# Single-residue changes in a minibinder against a DUF3052 domain-containing protein

The target is a DUF3052 domain-containing protein from Pseudomonadota.

Target sequence: MGHEESRLAGNTAATSGTAGYSGKPLASKLGLGRGQAAALLGVPDTIGDIHGFDGFASVALALPETSRRAFDYVHLFVTERAALEAVAVRLLGVLKPDGMLWISWPKKSSRVPTDVTEDVLREILLPTGLVDVKVCAVDEIWSGLKFVIRKELRGAL

Starting binder sequence: SLEEIIEELKEMIKELYDMQNYALKKYLESEKGSKEAEKYFEMFFKLLRMADRVEKILEEAEKLQ

This is the structural model for those sequences.
Amino acid sequence: MGHEESRLAGNTAATSGTAGYSGKPLASKLGLGRGQAAALLGVPDTIGDIHGFDGFASVALALPETSRRAFDYVHLFVTERAALEAVAVRLLGVLKPDGMLWISWPKKSSRVPTDVTEDVLREILLPTGLVDVKVCAVDEIWSGLKFVIRKELRGAL
Amino acid sequence: SLEEIIEELKEMIKELYDMQNYALKKYLESEKGSKEAEKYFEMFFKLLRMADRVEKILEEAEKLQ
């Protein structure tokens, strides 16, 4: 009697989280909330937890030309350092003082070509007065790093 | 006219953003910790505050339309 076909079926698809990783919903990990004004910049169509979040008060898919301090949540997906450098000032300008900026870039394991790393994000964004406060996986391809405006700068804005 | 003032404010904001981008670029090109880097870091924040002030004025002017 050398084999036993255990039905370990109790661990079915239930072991897959809604975001596919930690078991917490991606919206919760990102801090998405009811009533937020959101800007979604280059967010892949495959990330339904962001596109399908129905709690946003408004959603912009491009940055307004002259809008300032308009968004609670801004999320940029980027693969090129130069692209991030080109928009960094505008990202700071459109973010509410208590808003959050998420930057997503490809994981090394995804093999998506990129010159963006976590350190590159800090190199470009910390000088603008943003500070990184949280990292999470968005999915199998994308990492995310959360930035907020430094407290000492918020009082002046 | 009010329309002309609003357009001038929009042009000023674009120029301020261009100068902020320049200051950031020069900071990133500068040696870390150098006096040059410190200069562009301070310039960036001065420009940030100027842009915020001009944008507030633009908001008030647009309310008058």

All structures and binding outcomes here are computed predictions, and none has been checked by experiment.

Mutant 1. As long as E55F is included, the binder is predicted to far outbind its parent, the starting design. Glu55, in binder helix 2, rests against target Arg68, whereas Phe55 reaches both Arg68 and Arg69. Binder Lys14 also gains contact with target Thr66, and binder Tyr17 forms hydrogen bonds to target Arg68 and the Ser67 backbone. A broad aromatic ring probably suits the long side chains and flat guanidinium groups of these loop arginines. This mutant becomes the parent.

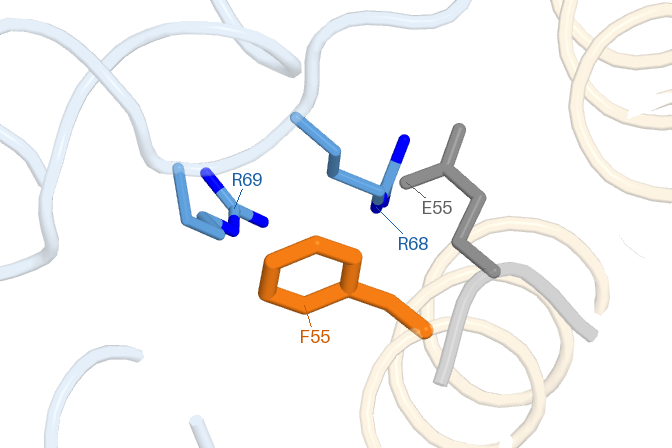
E55F beside target Arg68 and Arg69, with the old side chain in gray, the new one in orange and target residues in blue. Here and below, any dashes link polar atoms that lie close in one sampled model; the description keeps to bonds found in a majority of the models.

Mutant 2. In terms of predicted binding, N21I is a large step backward from the parent. Asn21, in binder helix 1, lies against target Val89, and so does Ile21. The contacts do not explain the loss, but a hydrophobic neighbor evidently does not guarantee that a hydrophobic replacement helps. Asn21 stays.

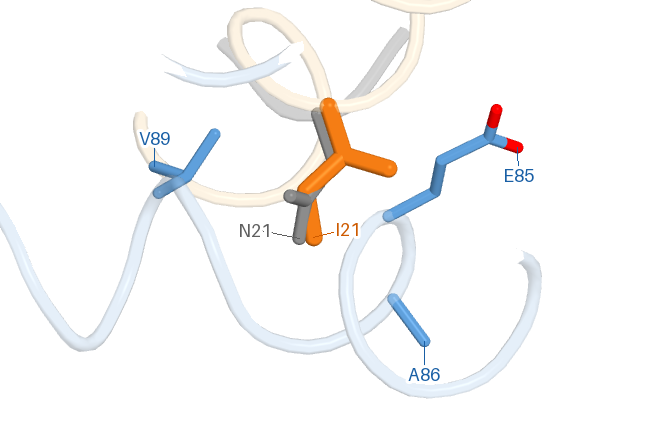
N21I with target Glu85, Ala86 and Val89.

Mutant 3. The computed effect of Y27L is unfavorable for binding. Tyr27, in binder helix 1, sits against target Pro127, which Leu27 only grazes, and binder Phe41 loses its contact with the same proline. Aromatic rings often pair well with proline, and leucine may be too short to substitute. The parent keeps Tyr27.

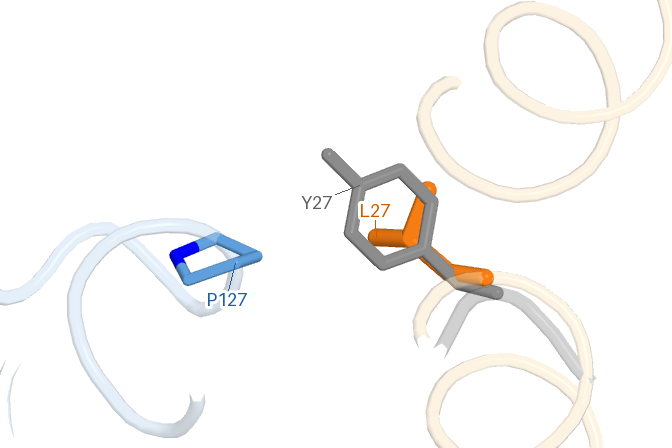
Y27L with target Pro127.

Mutant 4. For F44M, the prediction is a loss of binding. From binder helix 2, Phe44 spans target Val89, Leu92 and Thr128, while Met44 touches Pro127 instead. The rigid ring seems to fill this largely nonpolar patch between target helices in a way that flexible methionine does not. The change is dropped.

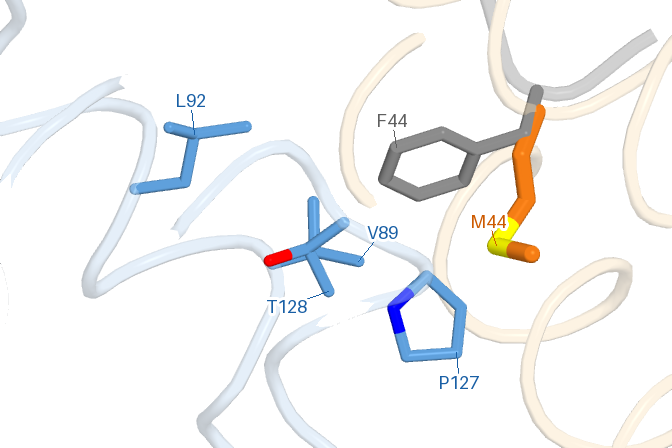
F44M with target Val89, Leu92, Pro127 and Thr128.

Mutant 5. If the binder is changed by F45I, it is expected to bind much less strongly. Phe45, in binder helix 2, covers target Pro127, Thr128, Gly129 and Leu153. Ile45 retains only Leu153, and binder Tyr17 loses contact with target Arg90. The shorter, branched side chain probably cannot cover so wide a surface. Phe45 is retained.

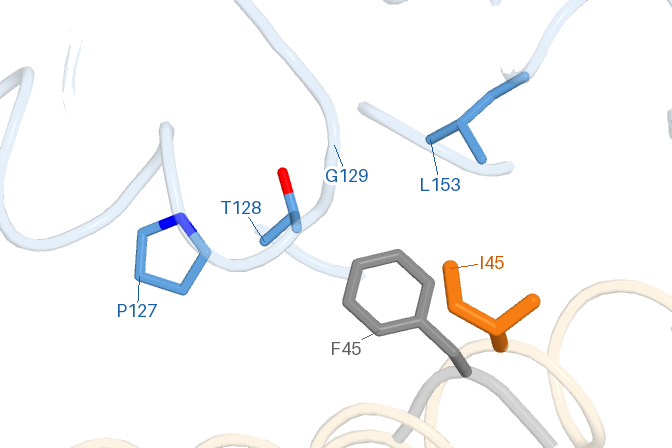
F45I with target Pro127, Thr128, Gly129 and Leu153.

Mutant 6. With F45Q included, the binder is predicted to underperform the parent by a wide margin. Gln45 forms a hydrogen bond to the backbone of target Pro127 but gives up the packing of the ring. That polar contact appears to be poor compensation for the lost nonpolar surface, and the parent stands.

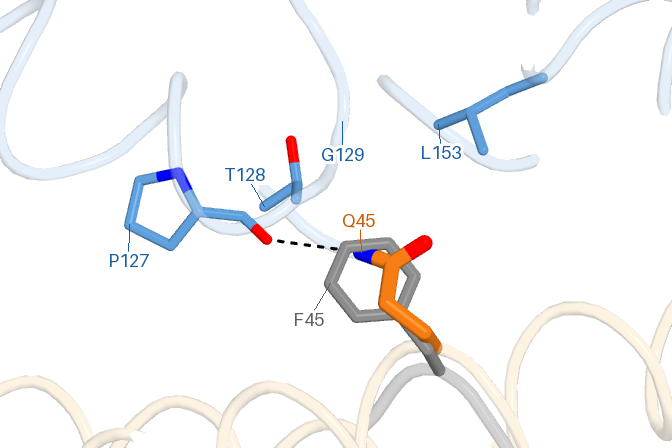
F45Q with target Pro127, Thr128, Gly129 and Leu153.

Mutant 7. In modelled binding, F45L falls far behind the parent. The mutant cannot be placed reliably on the target, so the contacts of Leu45 are unknown. Together with the isoleucine and glutamine results, this suggests that binder position 45 needs the size and flatness of a ring, beyond hydrophobicity alone. Phe45 stays.

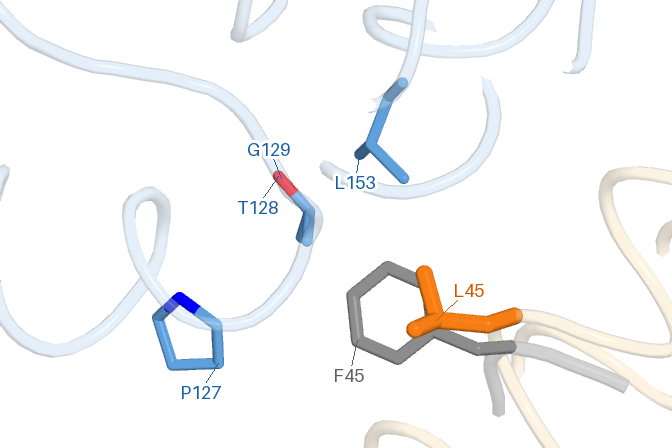
F45L with target Pro127, Thr128, Gly129 and Leu153.

Mutant 8. The predicted effect of K14R on binding is unfavorable. Lys14, in binder helix 1, touches target Glu65 and Thr66 and forms a salt bridge with Glu65. Arg14 still touches both but lacks the bridge. Since the charge is conserved, the bulkier guanidinium group may fit this loop less well in this parent. The change is not kept.

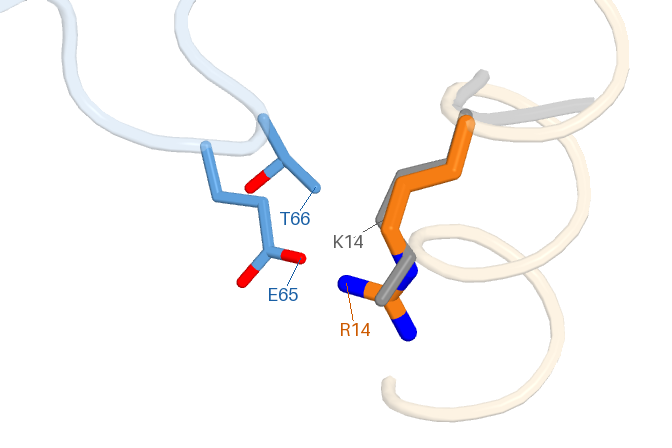
K14R with target Glu65 and Thr66.

Mutant 9. For F55V, the prediction is a large loss of binding. Binder Val55 keeps contact with target Arg68 but no longer reaches Arg69, and binder Lys14 separates from target Thr66. Valine thus resembles the original glutamate, which suggests that the benefit of phenylalanine comes from its reach and ring more than from removing a charge. Phe55 remains.

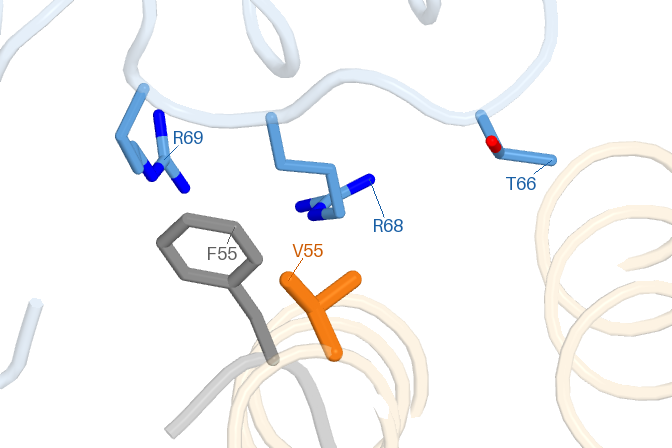
F55V with target Thr66, Arg68 and Arg69.

Mutant 10. If the binder carries L24N, it is expected to bind far more weakly. Leu24, in binder helix 1, rests on target Thr128. The mutant yields no dependable bound arrangement, so any explanation is tentative, but burying a polar amide in place of leucine is likely to be costly. The parent keeps Leu24.

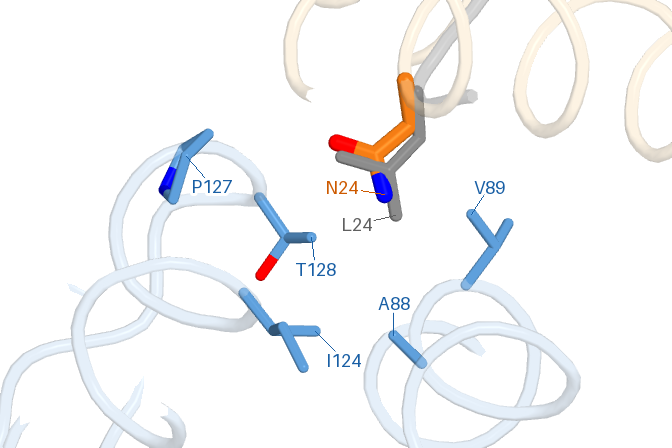
L24N with target Ala88, Val89, Ile124, Pro127 and Thr128.

Mutant 11. As long as L28Y is present, the binder is predicted to fall far short of the parent. Leu28, in binder helix 1, fits against target Glu85, Glu123 and Ile124. Tyrosine may be too large for this space, although the modelled complex is too uncertain to show where it goes. The change is dropped.

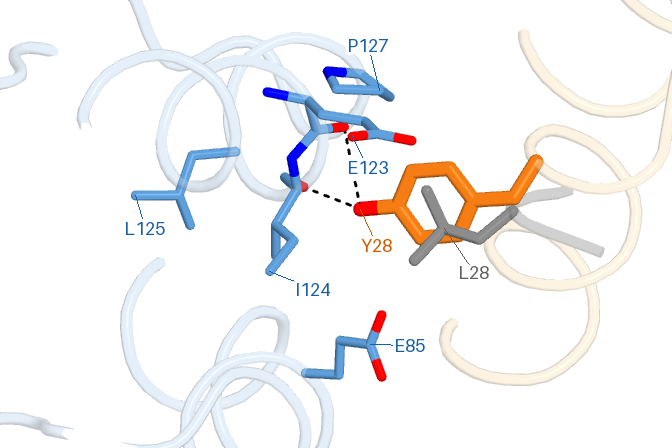
L28Y with target Glu85, Glu123, Ile124, Leu125 and Pro127.

Mutant 12. In terms of predicted binding, I13N is a step backward. Ile13, in binder helix 1, only brushes target Thr66, and Asn13 makes no consistent target contact. However, binder Lys14 loses its packing against target Glu65 and Thr66, and binder Tyr17 loses its hydrogen bond to the target Ser67 backbone. Ile13 may act indirectly by positioning its neighbors, and it is retained.

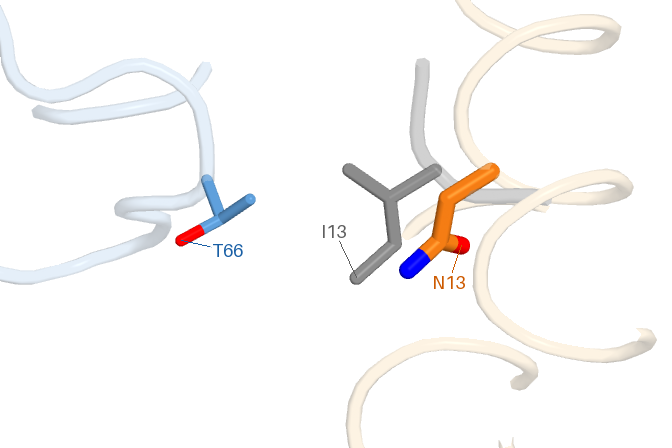
I13N with target Thr66.

Mutant 13. The computed effect of F41Q is favorable for binding. Phe41, in binder helix 2, leans on target Pro127, whereas Gln41 forms a hydrogen bond to its backbone. The backbone of binder Leu48 also gains a hydrogen bond to target Arg68. The amide probably satisfies an accessible carbonyl while sacrificing little packing, unlike glutamine at position 45. This mutant, carrying E55F and F41Q, becomes the parent.

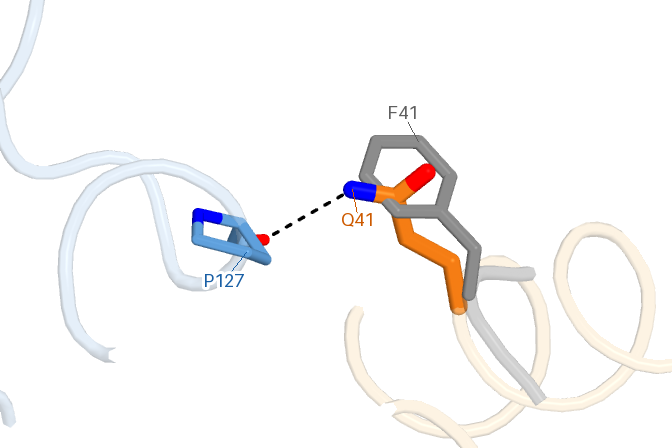
F41Q with target Pro127.

Mutant 14. For D52V, the prediction is weaker binding. Asp52, in binder helix 2, forms salt bridges with target Arg68 and Arg69, which Val52 exchanges for contact with target Leu157. Binder Leu48 also reaches Leu157, and binder Phe55 reaches target Thr66 and Ser67. Meanwhile, binder Tyr17 loses target Ser67 and Gly93, and binder Leu24 loses target Val89. The added packing apparently cannot replace charge pairing with the arginines, and Asp52 stays.

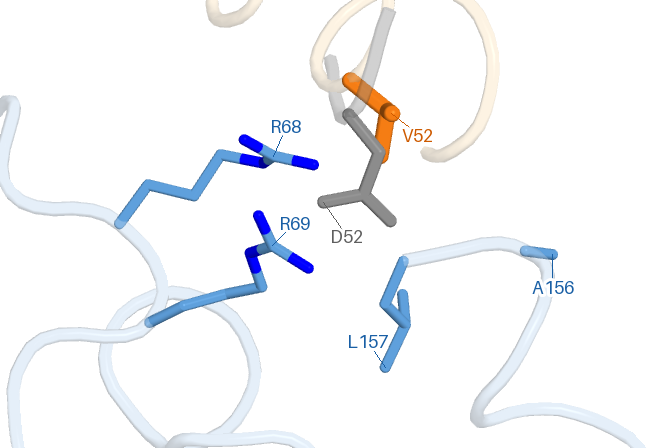
D52V with target Arg68, Arg69, Ala156 and Leu157.

Mutant 15. If the binder is changed by L28V, it is expected to bind less strongly. In this parent, binder Leu28 touches target Glu85 and Ile124, while Val28 touches Glu123 instead. Binder Leu24 shifts from target Val89 to Pro127, and binder Leu48 and Phe55 lose their respective links to target Arg68 and Arg69. With tyrosine also disfavored, the site seems to suit the intermediate size of leucine, which is kept.

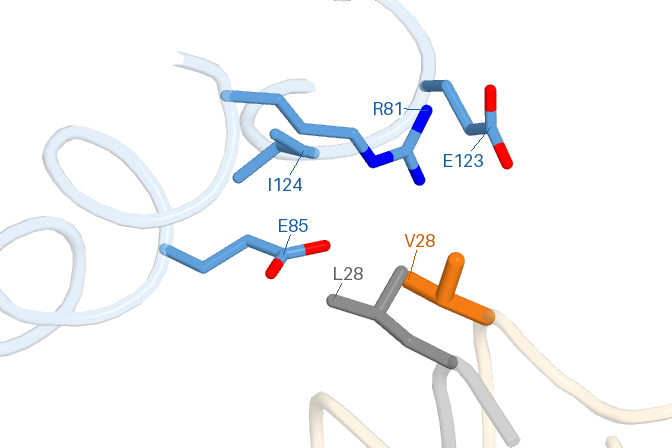
L28V with target Arg81, Glu85, Glu123 and Ile124.

Mutant 16. With A51V included, predicted binding tracks the parent closely. Ala51, in binder helix 2, scarcely reaches target Arg68, and Val51 has no persistent target contact. Binder Phe55 gains target Thr66 and Ser67, while binder Tyr17 and Leu24 lose the same contacts as in mutant 14. These shifts carry no evident net cost here, which points to the lost salt bridges as the likelier problem with D52V. The parent is unchanged.

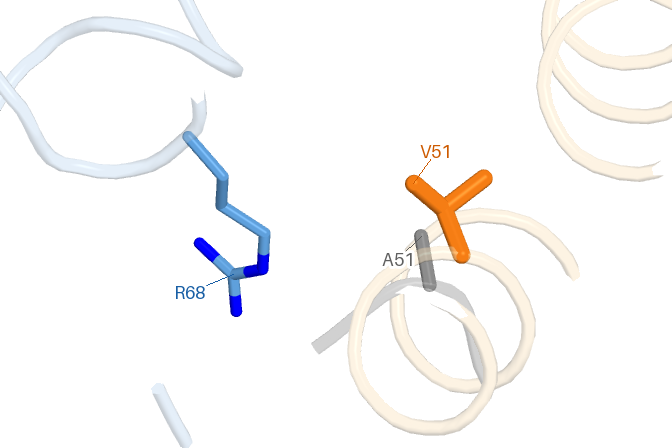
A51V with target Arg68.

Mutant 17. In terms of predicted binding, Y17E is an improvement over the parent. Tyr17, in binder helix 1, lies against target Val89, Arg90 and Gly93 and forms a hydrogen bond to the Ser67 backbone. Glu17 keeps the Val89 contact and forms salt bridges with target Arg68 and Arg90. This charge pairing appears to outweigh losing the ring, along with the contacts of binder Lys14, Leu24 and Leu48 with target Thr66, Val89 and Arg68, respectively. This mutant becomes the parent.

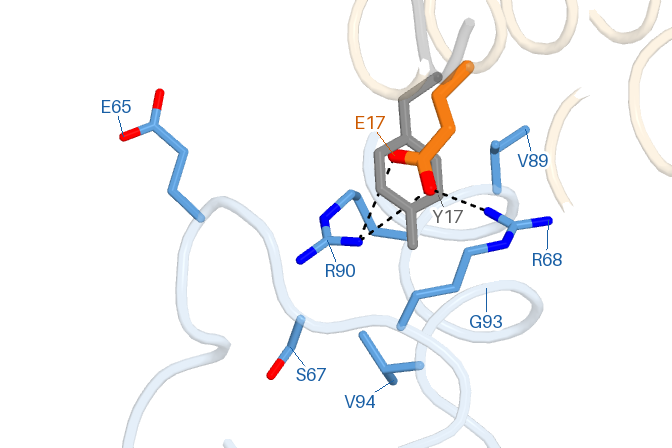
Y17E with target residues including Ser67, Arg68, Val89, Arg90 and Gly93.

Mutant 18. The computed effect of K14R, now made alongside F41Q and Y17E, is neutral for binding. Binder Lys14 touches target Glu65 and forms a salt bridge with it, while Arg14 makes no stable target contact. The contacts do not explain why losing the bridge is tolerated here but not in mutant 8, although the interactions added since may make it less important. Lys14 is retained.

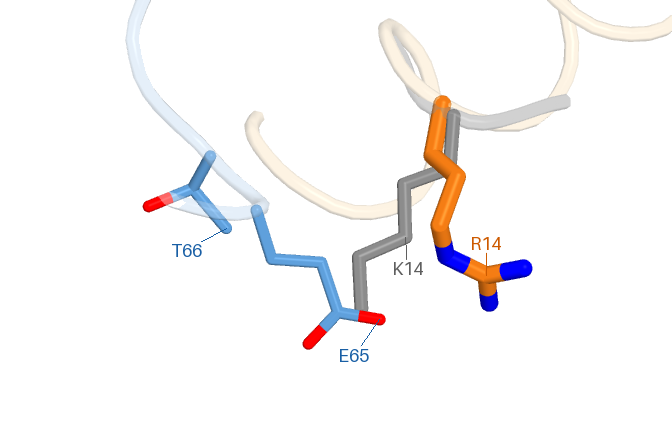
K14R with target Glu65 and Thr66.

The best design overall is mutant 17, which carries E55F, F41Q and Y17E. Its interface is modelled with confidence, and its predicted binding is far better than that of the starting design.

Final binder sequence: SLEEIIEELKEMIKELEDMQNYALKKYLESEKGSKEAEKYQEMFFKLLRMADRVFKILEEAEKLQ

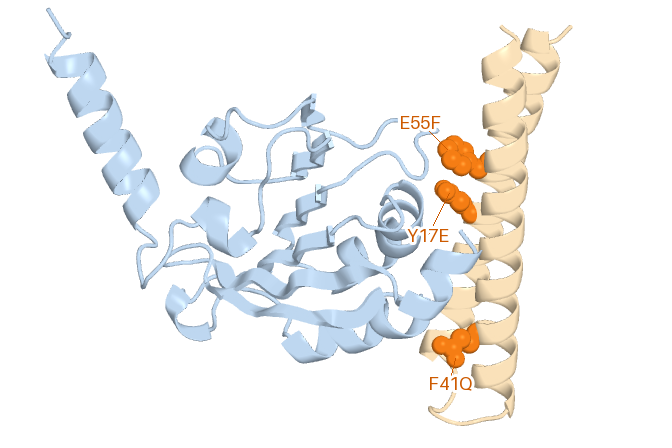
The final complex, with the target in pale blue, the binder in pale orange and the side chains changed by Y17E, F41Q and E55F as orange spheres.

The predictions favor a binder that meets the target's arginines with both acidic and aromatic side chains. Binder Glu17 pairs with target Arg68 and Arg90, binder Asp52 pairs with target Arg68 and Arg69, and binder Phe55 lies against the latter pair. Lysine at binder position 14, facing target Glu65, does at least as well as arginine, and its neighbor Ile13 is favored over asparagine despite little direct contact.

On the largely nonpolar target surface around Val89, Leu92, Ile124, Pro127 and Thr128, the predictions favor aromatic rings at binder positions 27, 44 and 45 and leucines at 24 and 28. Polar residues have specific places here: binder Gln41 donates a hydrogen bond to the target Pro127 backbone, and binder Asn21 is preferred to isoleucine beside target Val89.

The largest predicted losses, and so the changes most worth avoiding, come from removing the ring at binder position 45 or 55, or from placing asparagine at 24, tyrosine at 28 or isoleucine at 21. Smaller but clear losses follow from removing the ring at 27 or 44, shortening Leu28, or trading the charge of Asp52 for nonpolar contact.